Designing a minibinder against a DUF2794 domain

The site on this DUF2794 domain-containing protein from Alphaproteobacteria posed a mixed chemical problem: a strand edge needing backbone hydrogen bonds lay among aromatic and aliphatic surfaces dotted with charges. A 65-residue binder had to cover the greasy parts while accommodating the polar groups. All structures and binding changes described here were computed, and none was measured.

Target sequence: MSLLSSSIKSNNHKLYFSKIELSKILRLYSNGVSKGKWKDYALDFNKNYAIFYIYKHTLSTPDFVLLKSFEKKQKKFIYNLILNNKKNIKFENLDLLILSLKDKKIKLIN

Starting binder: VEDIIKRAEELRQGGVQYVSAEVREEMKRLLLAGRLDELVDVIQEVYESRDPDEDPFFSVSLGAN

Folding the sequences together gives this model.
Amino acid sequence: MSLLSSSIKSNNHKLYFSKIELSKILRLYSNGVSKGKWKDYALDFNKNYAIFYIYKHTLSTPDFVLLKSFEKKQKKFIYNLILNNKKNIKFENLDLLILSLKDKKIKLIN
Amino acid sequence: VEDIIKRAEELRQGGVQYVSAEVREEMKRLLLAGRLDELVDVIQEVYESRDPDEDPFFSVSLGAN
Repeated sequence: MSLLSSSIKSNNHKLYFSKIELSKILRLYSNGVSKGKWKDYALDFNKNYAIFYIYKHTLSTPDFVLLKSFEKKQKKFIYNLILNNKKNIKFENLDLLILSLKDKKIKLIN
Repeated sequence: VEDIIKRAEELRQGGVQYVSAEVREEMKRLLLAGRLDELVDVIQEVYESRDPDEDPFFSVSLGAN
């Protein structure tokens, strides 16, 4: 099984954030930075996930995690928002995730 | 989900960086200057140039030092 997955190199639908998706995430992140809420971010391109991590300060656990994955049964992308390592909220598109995060950011941060 | 976050913490604490310090400083400068479309292009170039067998991970600090 691992050899099959490692031998598939072509232009398959690999998991990453598109330019549009990255722009939306970075606008949200940049706004939080300007307000002094966040200091660090990280990107991780796993085989099955694209992940954007948001940190309040260096060497902390993530404040928020934005995870994109592909649901093979439904053949569509799924977006997960993970809060405080515990709550995992699934969205069918990134815009809904970002909207939810803006509302929760105000309430959760306070 | 917890395994993903723990892996990321281990990589950050271990100083694992897929991109050079020079590139990370460019990413920092672009973000702080509000030049986000350029930052997107830099990040996309990292993804497009990656070895398909690697799991690239990098972190960017926006702190003063």

In the starting model, binder residues 56–62 ran alongside target residues 39–45. The binder's first helix lay against the target's sheet around Y53, and its third met the target helix bearing L22 and L26. Each trial altered the parent sequence, meaning the best design up to that point.

Trial 1. R7Y/A8F, in the first helix, came out behind in the prediction. The tyrosine gave up the salt bridge to target D44, while the phenylalanine met target D44 and I51 instead of Y53. The pose shifted, and binder R12 switched from target D40 to D44. Lost charge pairing, added bulk or both may have been responsible.

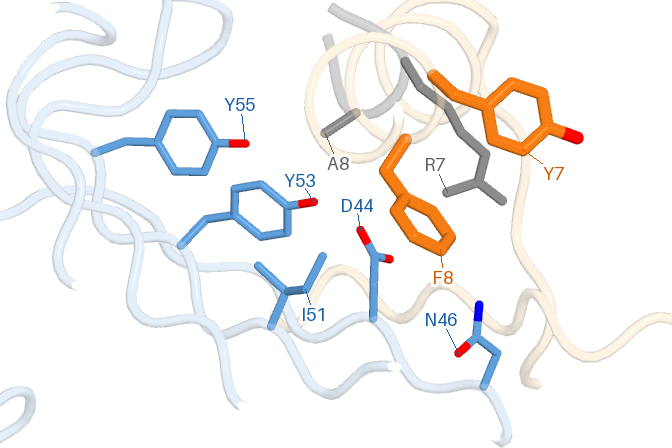
R7Y/A8F near target D44, I51 and Y53, with old side chains in gray, new ones in orange and target residues in blue. Each close-up shows one of several predicted models, with close polar atoms joined by dashes; the description keeps to bonds found in a majority of the models.

Trial 2. E9R left predicted affinity about the same. This first-helix side chain moved from target T61 to S60. Neither charge formed a salt bridge, which may explain the indifference to reversal.

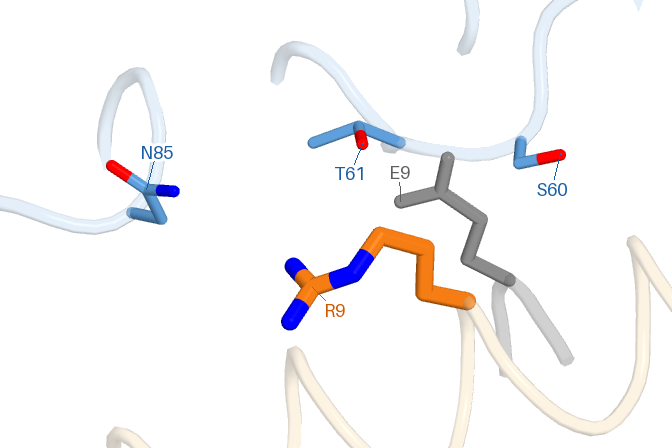
E9R beside target S60, T61 and N85.

Trial 3. D55N finished level with the parent sequence in the prediction. The aspartate, in the loop before the binder's strand, had rested against target N46, which the amide only grazed. That contact apparently mattered little.

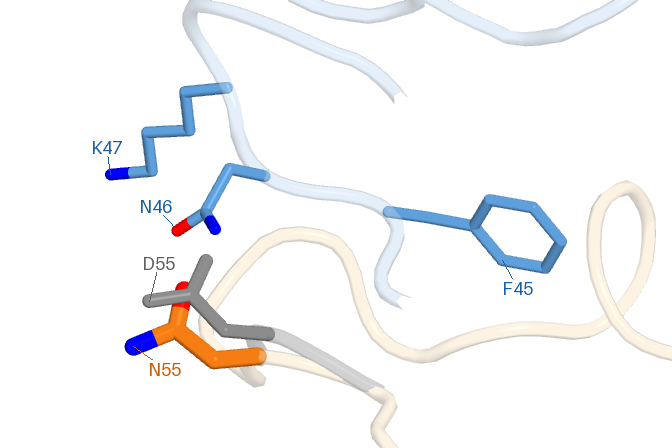
D55N beside target F45, N46 and K47.

Trial 4. R12K/L39F was a poorer predicted binder. In the first helix, lysine kept the salt bridge to target D40 and the contact with Y55, and added T58. In the third, phenylalanine reached target Y41 as well as L26. Elsewhere contacts were traded, with binder I5 leaving target V65 and binder L31 leaving target S30, but no single cause stood out.

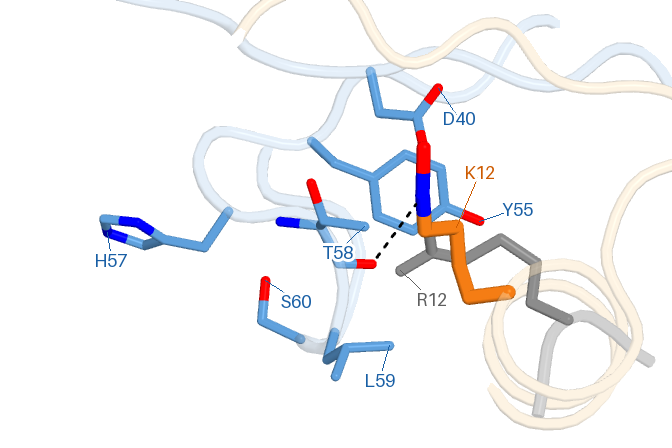
R12K with target D40, Y55 and T58.

Trial 5. With E2A/Y47L, predicted affinity hardly moved. Binder position 2 only brushed target N85 in either form. Leucine, in the third helix, lost target K14 but still covered Y16 and F45, suggesting that an aliphatic group could serve there.

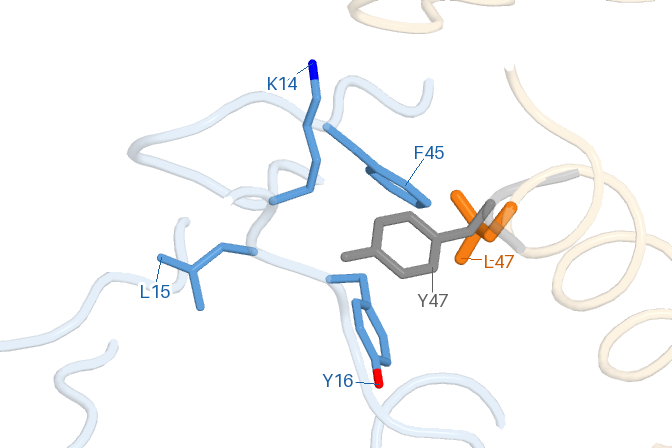
Y47L with target K14, Y16 and F45.

Trial 6. Predicted affinity decreased sharply with I4G/L31A. Glycine all but abandoned the first helix's hold on target Y49, I51 and Y53, while alanine in the second helix no longer reached target Y29 and S30. The salt bridge from binder R7 also went. Stripping two hydrophobic patches probably explained the drop, though their shares could not be separated.

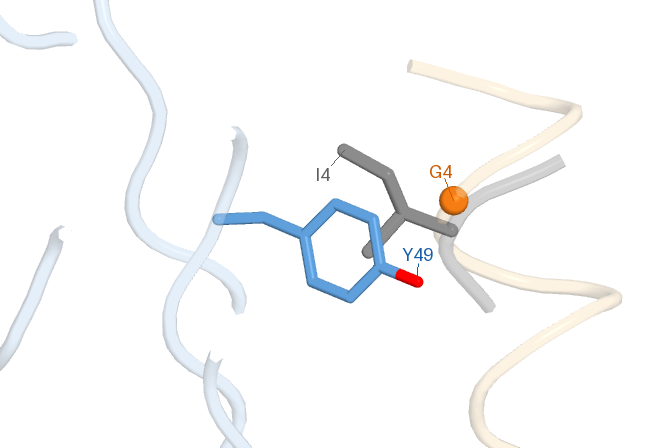
I4G near target Y49, with the old binder superposed on the new pose.

Trial 7. I4P came out ahead in the prediction and became the parent sequence. Isoleucine had touched target Y49, I51 and Y53; proline kept Y53, reached V65 and I82, and its backbone accepted a hydrogen bond from Y53. Proline is often tolerated at the start of a helix, and its compact ring plausibly fitted this hydrophobic patch more closely.

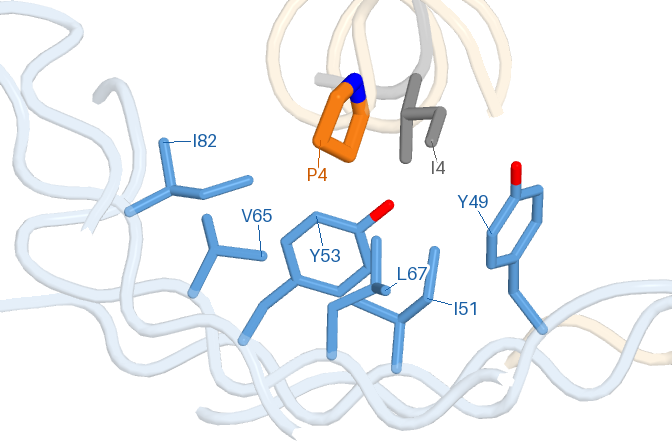
I4P among target Y49, I51, Y53, V65 and I82.

Trial 8. Y47R/D55Y fell behind in the prediction. Arginine still lay against target Y16 and F45, whereas the new loop tyrosine lost target N46 and found no lasting partner. A charge may have suited the aromatic patch poorly, or the tyrosine may have disturbed the loop; the contacts did not settle it.

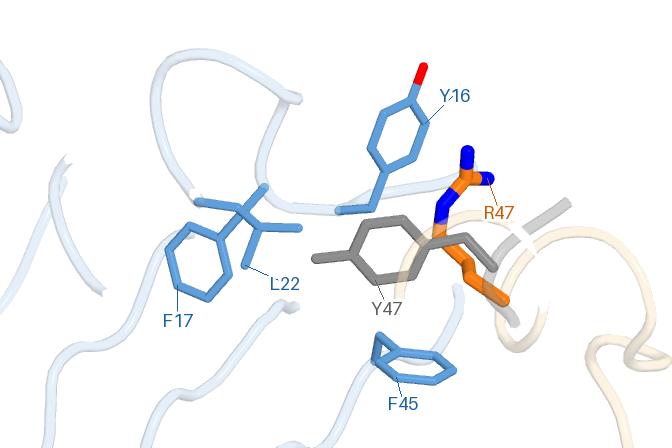
Y47R with target Y16, F17, L22 and F45.

Trial 9. Predicted affinity increased with E9N/Q44E, and both changes were kept. Asparagine stayed against target T61. Glutamate, in the third helix, retained target Y16, K19 and L22 but lost the hydrogen bond to the backbone of F17. An acid near K19 could be favorable, but no salt bridge between them appeared, so the contacts left the gain unexplained.

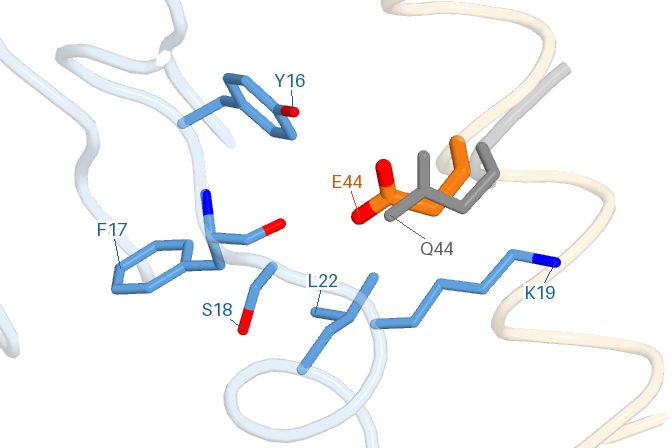
Q44E with target Y16, F17, K19 and L22.

Trial 10. S61N made a poorer predicted binder. The serine on the binder's strand had hydrogen-bonded to target D40, whereas asparagine merely leaned against it. In this setting the short hydroxyl seemed better placed to meet the carboxylate.

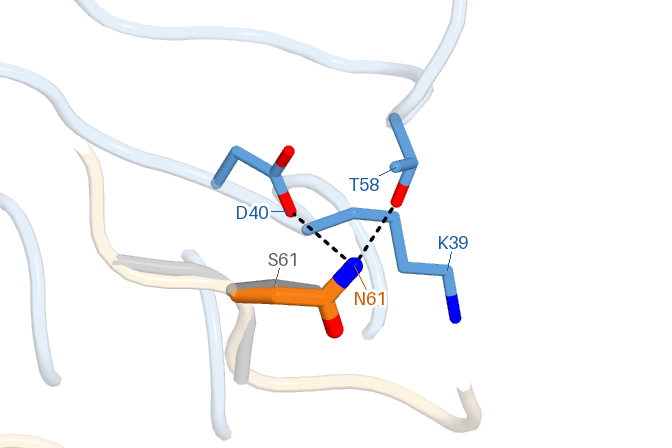
S61N with target K39, D40 and T58.

Trial 11. F57I/L62Q came out far behind in the prediction. At the start of the strand, isoleucine kept target D44 but lost the A42 and Y53 contacts made by the ring. Just past its end, glutamine lost target Y29 and V33 and the backbone pairing with K39. Both ends had loosened, and either could have driven the decline.

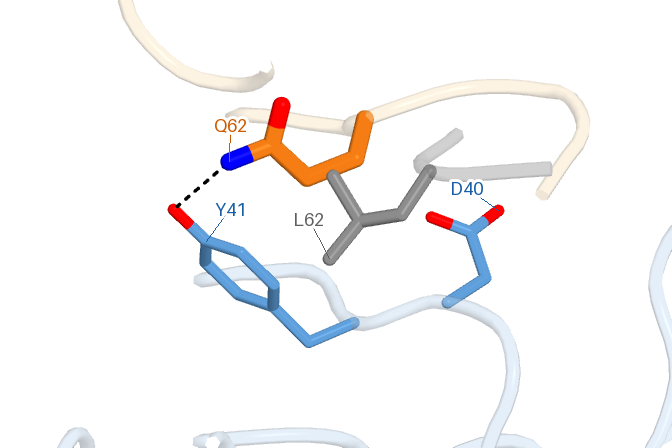
L62Q near target D40 and Y41, with the old binder superposed on the new pose.

Trial 12. L32I/V60N was a much poorer predicted binder. Position 32, in the second helix, lost only a glancing contact with target V33. On the strand, asparagine preserved valine's backbone pairing and contact with target Y41 and added hydrogen bonds to D40 and Y41. Those bonds may not have repaid the cost of burying an amide, although the branched isoleucine could also have unsettled its helix.

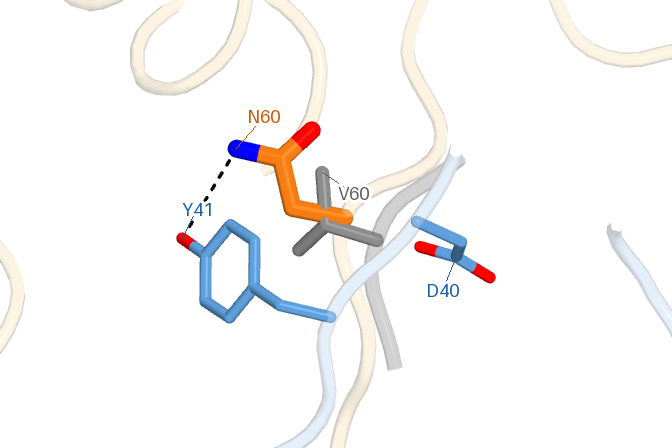
V60N with target D40 and Y41.

Trial 13. S61N/L62T tied with the parent sequence in the prediction, and neither change was kept. This time asparagine hydrogen-bonded to target D40 and T58. Threonine exchanged leucine's contact with target V33 for Y41, kept the backbone pairing, and added hydrogen bonds to target Y29 and the K39 backbone. Since S61N alone had lost ground, threonine appeared to compensate.

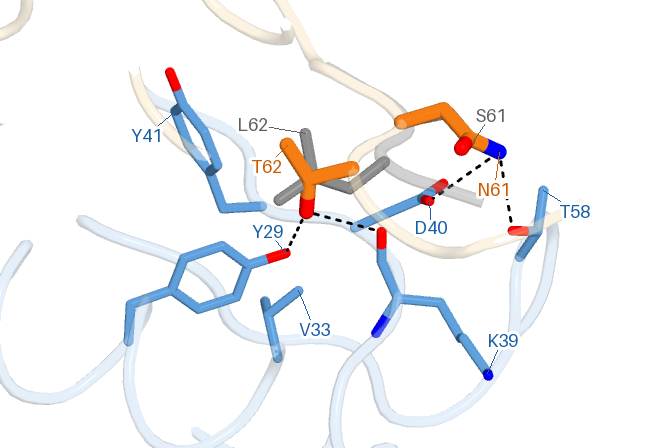
S61N/L62T with target Y29, K39, D40, Y41 and T58.

Trial 14. L62T/G63D was a better predicted binder and became the parent sequence. Threonine again made its hydrogen bonds and touched target Y29 and Y41, this time also keeping V33. Glycine had scarcely reached target K39, but aspartate lay against it and paired with its backbone. Together they seemed to secure the end of the strand, though neither was tested alone.

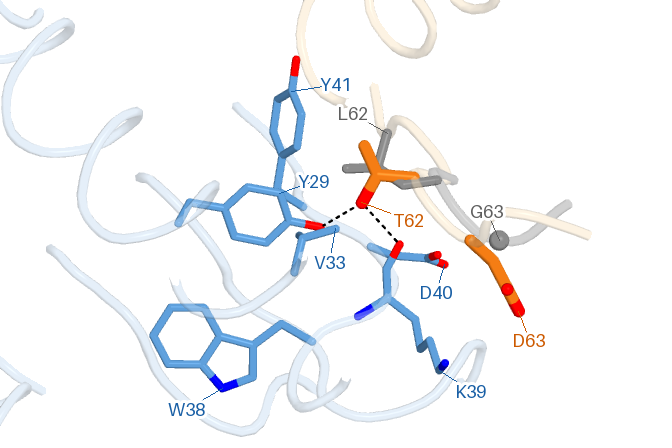
L62T/G63D with target Y29, V33, K39 and Y41.

Trial 15. R12K/L39I decreased predicted affinity. Lysine held target D40 and Y55 and bonded to the T58 backbone, while isoleucine stayed on target L26. Binder D63 gained a salt bridge to target K39, but binder P4 slipped from target Y53 and V65. Both R12K trials had fallen behind, hinting that arginine seated the first helix better, but each also altered binder L39.

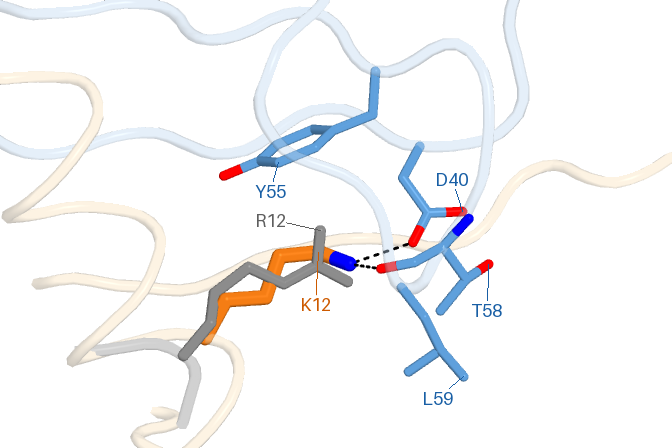
R12K with target D40, Y55, T58 and L59.

Trial 16. L11V came out behind in the prediction. This first-helix leucine had only skimmed target D44, and valine lost even that. Binder I5 also left target P62, and binder E44 left target Y16. The effect was probably indirect, since valine is smaller and less suited to a helix.

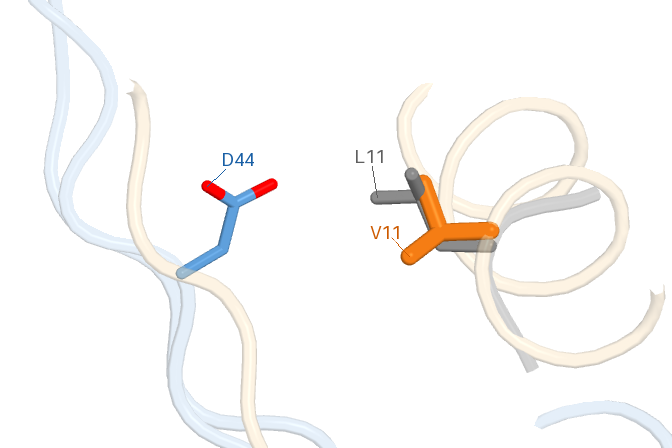
L11V near target D44.

Trial 17. P56I made little difference to predicted affinity and was not kept. Like proline, isoleucine paired with the backbone of target F45 and rested against that residue, so the loop apparently did not need the ring.

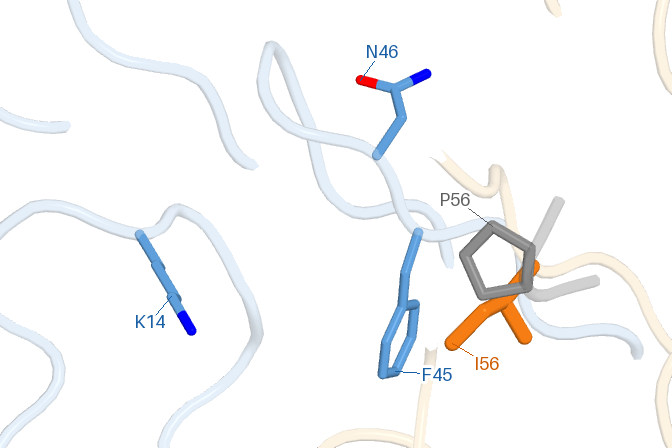
P56I with target K14, F45 and N46.

The best design overall came from trial 14 and carried I4P/E9N/Q44E/L62T/G63D. It was a far better predicted binder than the start, with a confidently modelled interface.

Final binder: VEDPIKRANELRQGGVQYVSAEVREEMKRLLLAGRLDELVDVIEEVYESRDPDEDPFFSVSTDAN

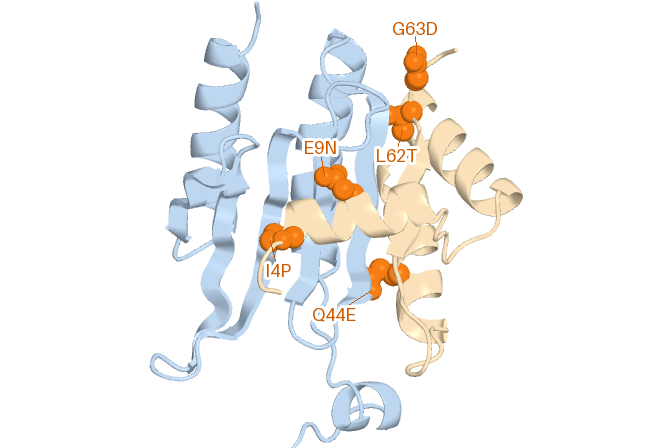
The final complex, with the target in pale blue, the binder in pale orange and side chains that differ from the start as orange spheres.

The predictions favored a binder strand paired with target K39, Y41, L43 and F45. Along it, they favored aromatic F57 over target A42 and Y53, nonpolar V60 against target Y41, and the small hydroxyl of S61 at target D40. At its end, binder T62 and D63 together supplied hydrogen bonds to target Y29 and K39.

In the binder's helices, the favored arrangement put compact P4 against target Y53, V65 and I82, small A8 beside target Y53, and arginines 7 and 12 opposite target D44 and D40. Binder L31 covered target Y29 and V33, and a hydrophobic residue at 47 covered target Y16 and F45. Binder N9 and E44 were favored as a pair. Binder L36, V40 and I43 also lined the interface but went untested.

The predictions argued against shortening L11 and, with less certainty because the changes came in pairs, against bulky rings at binder positions 7 and 8, lysine at 12, truncation at 4 and 31, and amides at 60 and 62. Extra hydrogen bonds alone did not ensure better predicted binding.